# Designing a nanobody against SPTBN5

The target is human spectrin beta chain, non-erythrocytic 5 (SPTBN5).

Target sequence: TPTMEGSLEFKQHLLPGGRQPSSSSWDSCRGNLQGSSLSLFLDERMAAEKVASIALLDLTGARCERLRGRHGRKHTFSLRLTSGAEILFAAPSEEQAESWWRALGSTAA

Starting nanobody, numbered sequentially along the chain: EVQVVESGGGLVQPGGSLRLSCAASGFSLSTSGVGMGWYRQAPGNQHERVAIITSGGSTNYPDSVKGRFTISRDNAKNTGYLQMNSLKSEDTAVYYCATRVDYTFSAIWDYWGQGTQVTVSS

This is the structural model for those sequences.
């Protein structure tokens, strides 16, 4: 059973090493947090297939920060991985953004 | 050095077809965990996902291209492809290939190409 799951929008802001991506825009996904791993799936159908994730992120040592409506979204937080990659997330509501932030922060610690 | 390079763009009439290629070097597409994606940006528009293939082989397309575009890869040639059929003027854009190289579980996409232009015009 996942620690948390739900709809998110995401945007890869930085690549590993702090490099800039050639394309960076918001996209929709379903997030599934289990242990120290965050899986992202493009839709509900893909989330039902464990091998269909577009990303499996190791949160060990990651930093999670609440943002106040940056990059054109309201209920946002960032996830900075030890690789130097940074992903921005937007939740459907402030309550859900807070829940994700708390769950991700306790996992990254 | 890990790198992906797009090719195959060009000028084509509406209704026509093009096949874009994404040649990978410095890593193997057959490596477990490797996925690919194609994105595009038209002048004045935001970037848009047009195709994803996961390491498990699952594909995803937005409604705007579903049924017309097909993502695939050929591991023997270490190259990914985007087959674009029934092209429309709104498909005009720079197309970018992205890869996720599964070494550290540390990003959504690791490497991007520099883009190839597709122009659909009569």
């Amino acid at each position: 059973t996942p620690t948390m799951e739900g709809s998110l929008e995401f945007k890869q802001h930085l690549l590993p090493g702090g490099r800039q991506p050639s394309s960076s825009s918001w996209d929709s996904c379903r997030g599934n947090l289990q242990g120290s791993s965050l899986s992202l799936f493009l839709d509900e159908r893909m989330a039902a297939e464990k091998v269909a994730s577009i990303a499996l992120l190791d949160l060990t040592g990651a930093r999670c920060e609440r943002l106040r409506g940056r990059h054109g979204r309201k209920h946002t937080f960032s996830l900075r991985l030890t690789s130097g990659a940074e992903i921005l997330f937007a939740a459907p509501s402030e309550e859900q953004a807070e829940s994700w932030w708390r769950a991700l922060g306790s996992t990254a610690a | 050095e890990v790198q992906v390079v797009e090719s195959g763009g060009g000028l084509v009439q509406p209704g026509g077809s093009l096949r874009l290629s994404c040649a990978a070097s410095g890593f193997s597409l057959s490596t477990s965990g490797v996925g690919m994606g194609w994105y595009r940006q038209a002048p004045g528009n935001q970037h848009e996902r047009v195709a994803i293939i996961t390491s498990g082989g699952s594909t995803n397309y937005p409604d705007s291209v579903k049924g017309r575009f097909t993502i695939s890869r050929d591991n023997a040639k270490n190259t990914g492809y985007l087959q674009m059929n029934s092209l429309k003027s709104e498909d005009t854009a720079v197309y970018y290939c992205a890869t996720r190289v599964d070494y550290t579980f540390s990003a959504i996409w690791d490497y991007w190409g520099q883009g190839t232009q597709v122009t659909v015009s009569s």

All structures and binding effects described here are computed predictions, not experimental measurements.

## The CDR2 and CDR3 loops

Trial 1. If we make S58Y and I108F in the binder, do we lose affinity?

Prediction: Yes, modelled affinity falls. In the starting design, CDR3 residue I108 packs against the target's F10, L40 and I87 and makes a backbone hydrogen bond to its Q12. S58, in CDR2, only grazes target M46, E49 and A52. The mutant cannot be placed reliably on the target, so its contacts are unknown. A phenyl ring may be too bulky for this hydrophobic patch, though the two mutations are not separated here. The starting design remains the incumbent, the best so far.

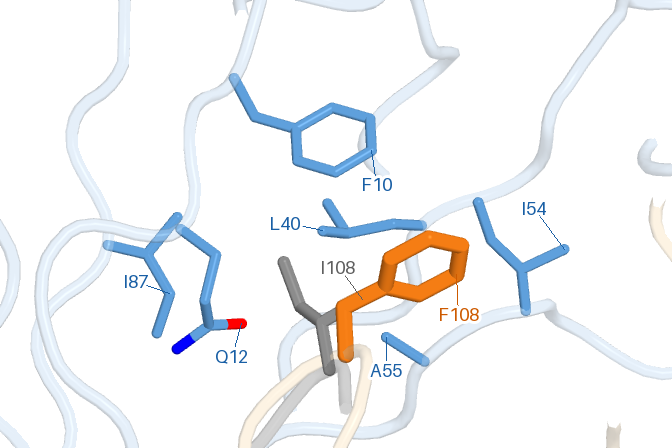
I108F beside target F10, Q12, L40 and I87, with the old side chain gray, the new one orange and target residues blue. The close-ups each come from a single predicted structure, whose polar contacts are dashed; only those that persist from model to model count as bonds in the text.

Trial 2. What's the binding outcome of G56V, R100L, A107I and I108F?

Prediction: A large reduction in expected binding. Beforehand, G56 in CDR2 has no lasting contact, while in CDR3 R100 brushes target I54 and A107 rests on target P16. Again, no dependable bound structure emerges. Both trials share I108F, which makes it a suspect, but any of these four hydrophobic replacements could contribute. None is kept.

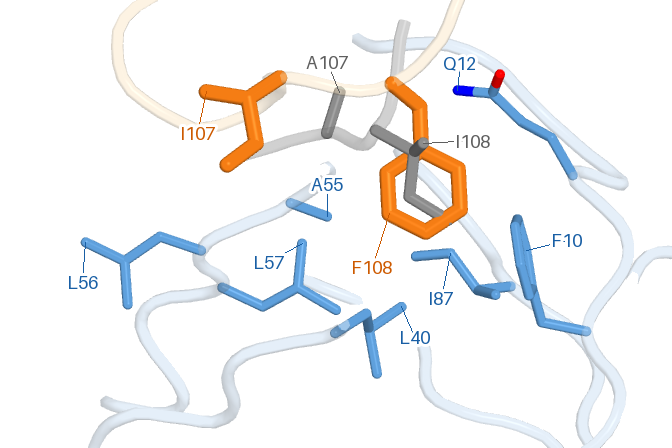
I108F and A107I, shown with target F10, Q12, L40, L56 and I87.

## The CDR1 loop

Trial 3. Is the variant with S28T, L29F, V34Y and G35A better, worse or a tie?

Prediction: Better, by a wide margin. None of these CDR1 positions holds a steady contact with the target before or after, so contacts do not explain the gain. The new side chains might help support the shape of the binding loops. All four mutations enter the incumbent.

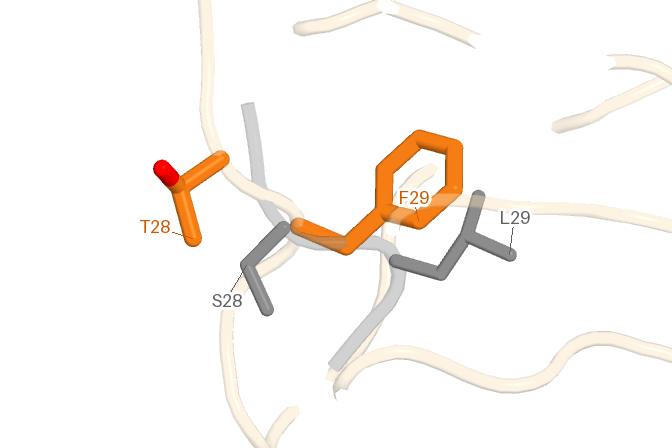
S28T and L29F, with no target residue near enough to draw.

## Across the binding loops

Trial 4. If we make T54V and S58Y, do we lose affinity?

Prediction: No, computed affinity is kept. The binder's small, polar T54 and S58 both skim target A52. Their replacements sit more snugly, V54 against A52 and Y58 against target V51 and A52. Other contacts shift too: binder Y103 reaches target L56, while binder R49 and I108 lose their packing on target L42 and L40, respectively. Gains and losses may cancel, and the incumbent stands.

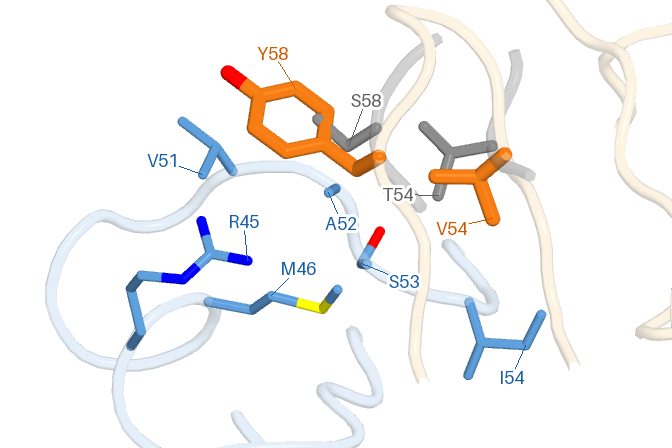
S58Y and T54V, shown with target M46, V51, A52, S53 and I54.

Trial 5. What happens to binding with F29L and Y34V?

Prediction: A reduction in modelled binding. These mutations restore two original CDR1 residues, and neither position engages the target in either form. At least one of the aromatic side chains therefore seems to help indirectly, perhaps by bracing the loops. The incumbent keeps F29 and Y34.

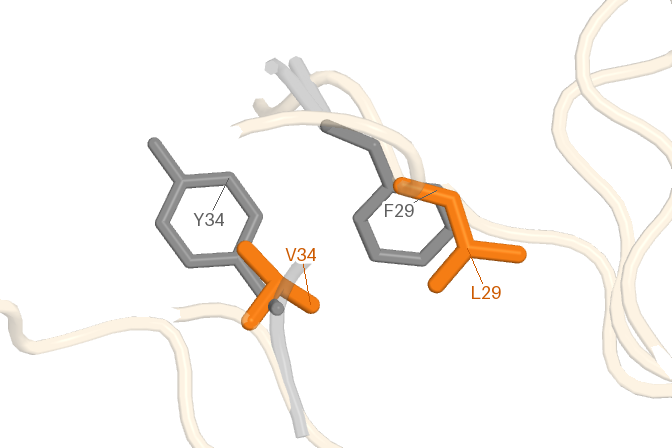
F29L and Y34V, with no target residue within drawing range.

Trial 6. Which tag fits the I108L variant: better, worse or tie?

Prediction: Worse. In the incumbent, I108 nestles among target F10, L40, I54, A55 and I87, all on strands. Leucine retains F10, I54 and A55 and leans on target Q12, but gives up L40, I87 and the backbone hydrogen bond to Q12. The two side chains are the same size and differ in where they branch, so this patch appears to select for shape as well as hydrophobicity. I108 stays.

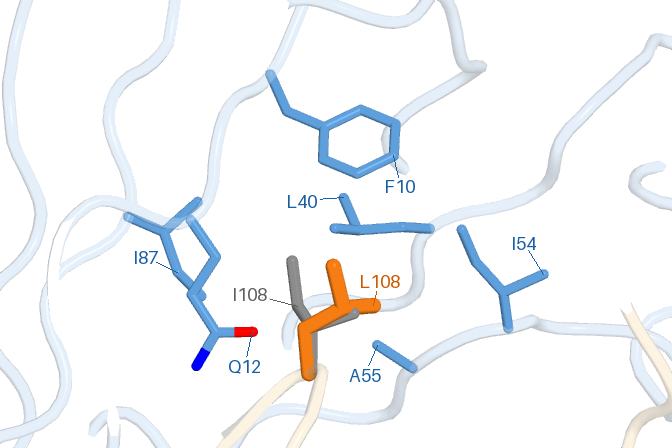
I108L among target F10, Q12, L40, I54, A55 and I87.

Trial 7. If we combine T54V, S58Y and S106R, do we lose affinity?

Prediction: No, we gain a little predicted affinity. In CDR3, R106 preserves serine's backbone hydrogen bond to target S83, and its longer side chain adds packing against target P16 and S83. In CDR2, V54 meets target A52 and I54, and Y58 meets target M46 and A52. The CDR2 pair alone ties in trial 4, so S106R appears to supply the small edge in this setting, possibly through its reach. All three are carried forward.

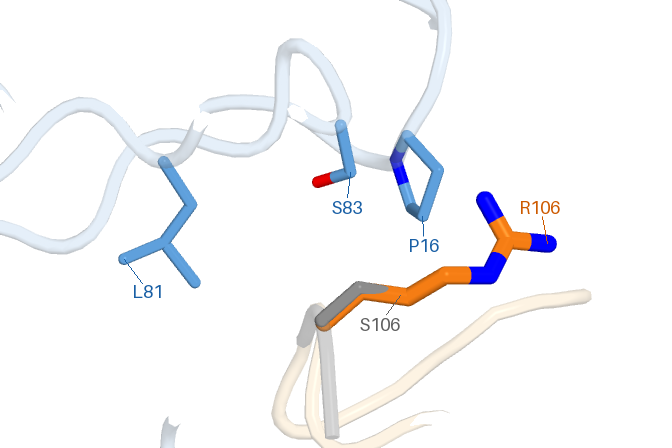
S106R, shown with target P16, L81 and S83.

Trial 8. What's the binding outcome of V54Y?

Prediction: No meaningful shift is expected. The binder's V54 touches target A52 and I54, and tyrosine extends that footprint to target L42 and S53. Meanwhile, binder I52 loses its contact with target I54, so the ring may be partly trading one contact for another. The incumbent retains V54.

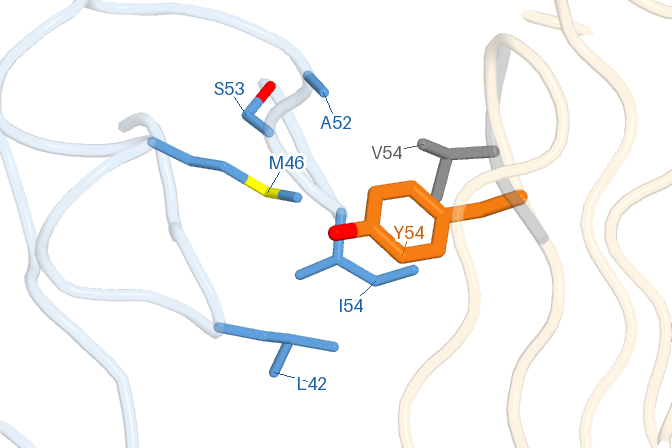
V54Y beside target L42, M46, A52, S53 and I54.

Trial 9. Does T28S come out better, worse or tied?

Prediction: Tied. Neither threonine nor serine at this CDR1 position has a stable target contact. Elsewhere, binder R49 regains target L42 and binder Y58 forms a hydrogen bond to target D43, without evident benefit. Threonine's extra methyl group looks dispensable, but a tie leaves T28 in place.

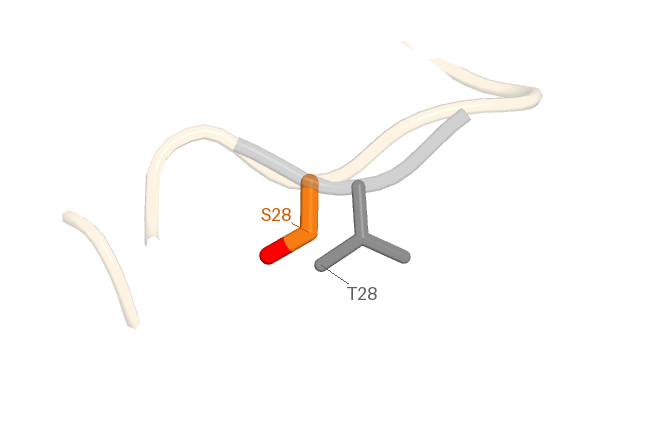
T28S, with no target residue close enough to show.

Trial 10. If we make F29L and R106H, does affinity drop?

Prediction: No, affinity is expected to hold. H106 keeps both the backbone hydrogen bond and the packing with target S83, though it loses target P16. Binder position 29 remains off the interface. Tolerance of L29 here hints that losing Y34 is the more costly half of trial 5. The incumbent is unchanged.

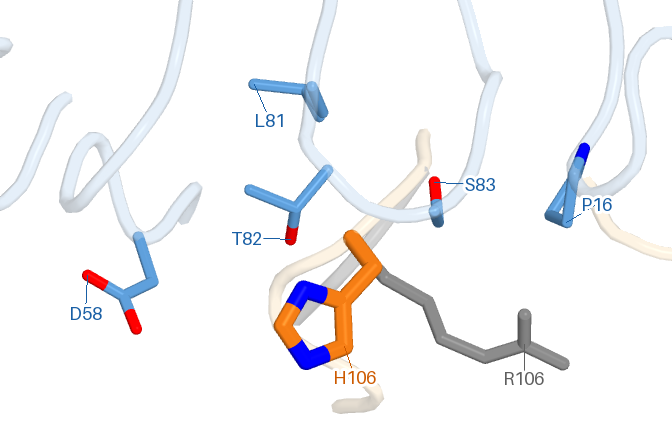
R106H, shown with target P16, D58, L81, T82 and S83.

Trial 11. How does binding respond to A35G, V101G and R106H?

Prediction: No appreciable change in computed binding. Binder positions 35, in CDR1, and 101, in CDR3, make no persistent target contact before or after becoming glycine. H106 again holds target S83 and releases P16. As in trial 10, binder Y103 gains a hydrogen bond to target S53, which might offset a small loss. These mutations are not adopted.

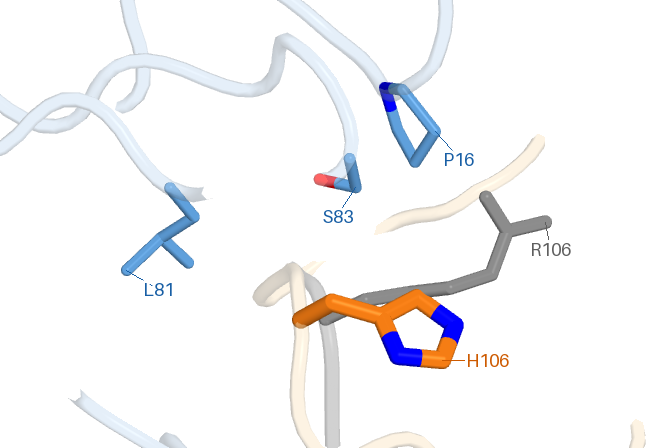
R106H near target P16, L81 and S83.

Trial 12. How should we tag the variant with F29L and I52T: better, worse or tie?

Prediction: Better. In CDR2, I52 lies against target L42 and I54, whereas the smaller, more polar T52 touches only I54. Framework residue R49 picks up target L42, and binder Y39 and I108 gain packing on target S25 and Q12, respectively. Threonine may leave room for its neighbours to settle. L29 still makes no steady contact, so I52T is the likelier cause, although it is not tested alone. Both mutations join the incumbent.

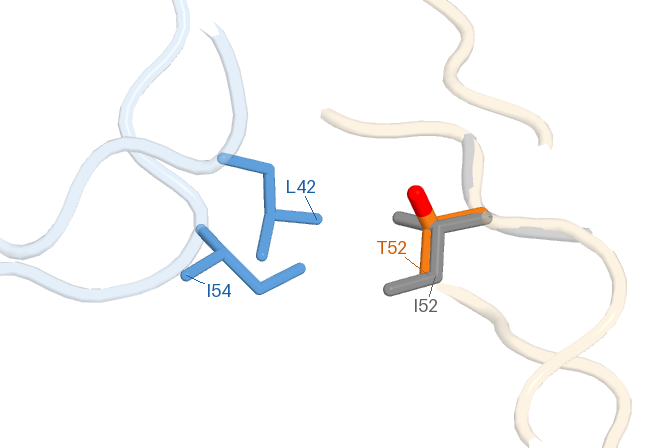
I52T beside target L42 and I54.

Trial 13. Does making T104H cost us affinity?

Prediction: No, modelled affinity is about the same. This CDR3 position has no steady partner on the target with either side chain. Nearby, binder F105 loses its backbone hydrogen bond with target D58, and binder R106 approaches the similarly charged target R19. These shifts look unfavorable, so the contacts do not account for the tie. T104 stays.

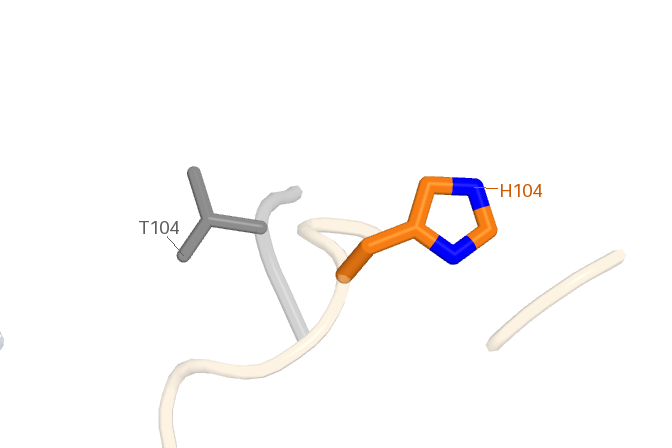
T104H, with no target residue near enough to appear.

Trial 14. What's the binding outcome of Y58F?

Prediction: No real shift in predicted binding. Either ring at this CDR2 position rests against target M46 and A52, suggesting that the tyrosine hydroxyl adds little. Binder R106 also slips off target P16 with no clear penalty. The incumbent keeps Y58.

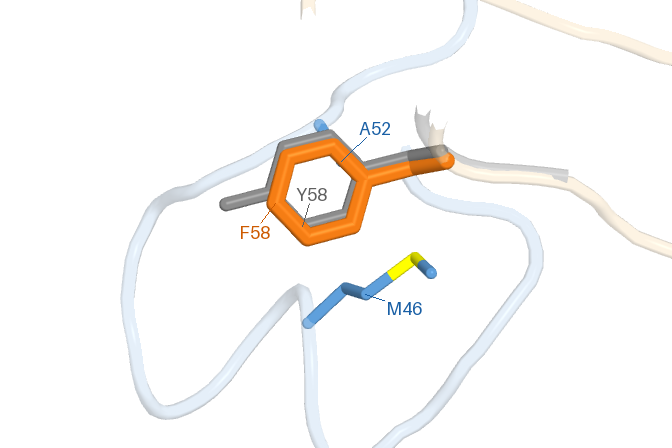
Y58F beside target M46 and A52.

## The whole interface

The best design overall comes from trial 12 and is predicted to bind far better than the start. It carries S28T, V34Y, G35A, I52T, T54V, S58Y and S106R, with position 29 back to leucine.

Final sequence: EVQVVESGGGLVQPGGSLRLSCAASGFTLSTSGYAMGWYRQAPGNQHERVATIVSGGYTNYPDSVKGRFTISRDNAKNTGYLQMNSLKSEDTAVYYCATRVDYTFRAIWDYWGQGTQVTVSS

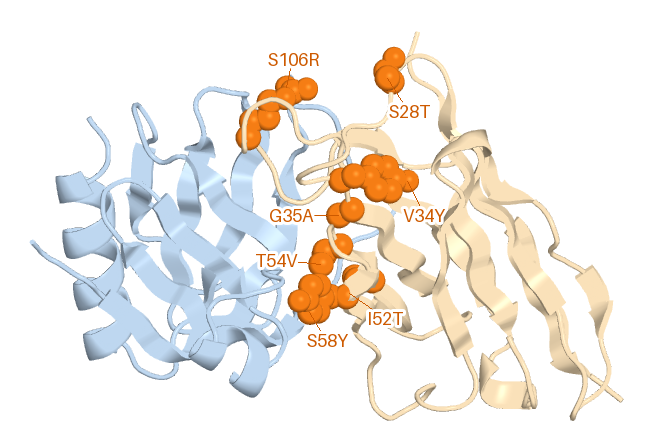
The final complex, with the target pale blue, the binder pale orange and side chains that differ from the start as orange spheres.

What does this target want from a binder?

The predictions favor a CDR3 that sets isoleucine 108 against target F10, Q12 and I87, and the aromatic F105 against target L56 and D58. Backbone hydrogen bonds fasten this loop to target Q12, R19, D58 and S83. At binder position 106, arginine has a slight edge over serine, and histidine appears to be tolerated.

The framework also carries much of the modelled interface, although no trial varies it. Binder R49 forms a salt bridge with target D27, while binder Y39, H47, Y96 and W112 lay their rings along the target loop from P21 to S25.

In CDR2, the favored combination is a small threonine at 52, valine at 54 and an aromatic ring at 58, facing target M46, A52 and I54. More bulk at binder position 54 brings no predicted gain. The largest improvement comes from CDR1, away from direct contact, with Y34 a plausible but unproven contributor.

The predictions argue against reverting binder F29 and Y34 together, and against replacing I108: even leucine fares worse there, as do both variants containing phenylalanine.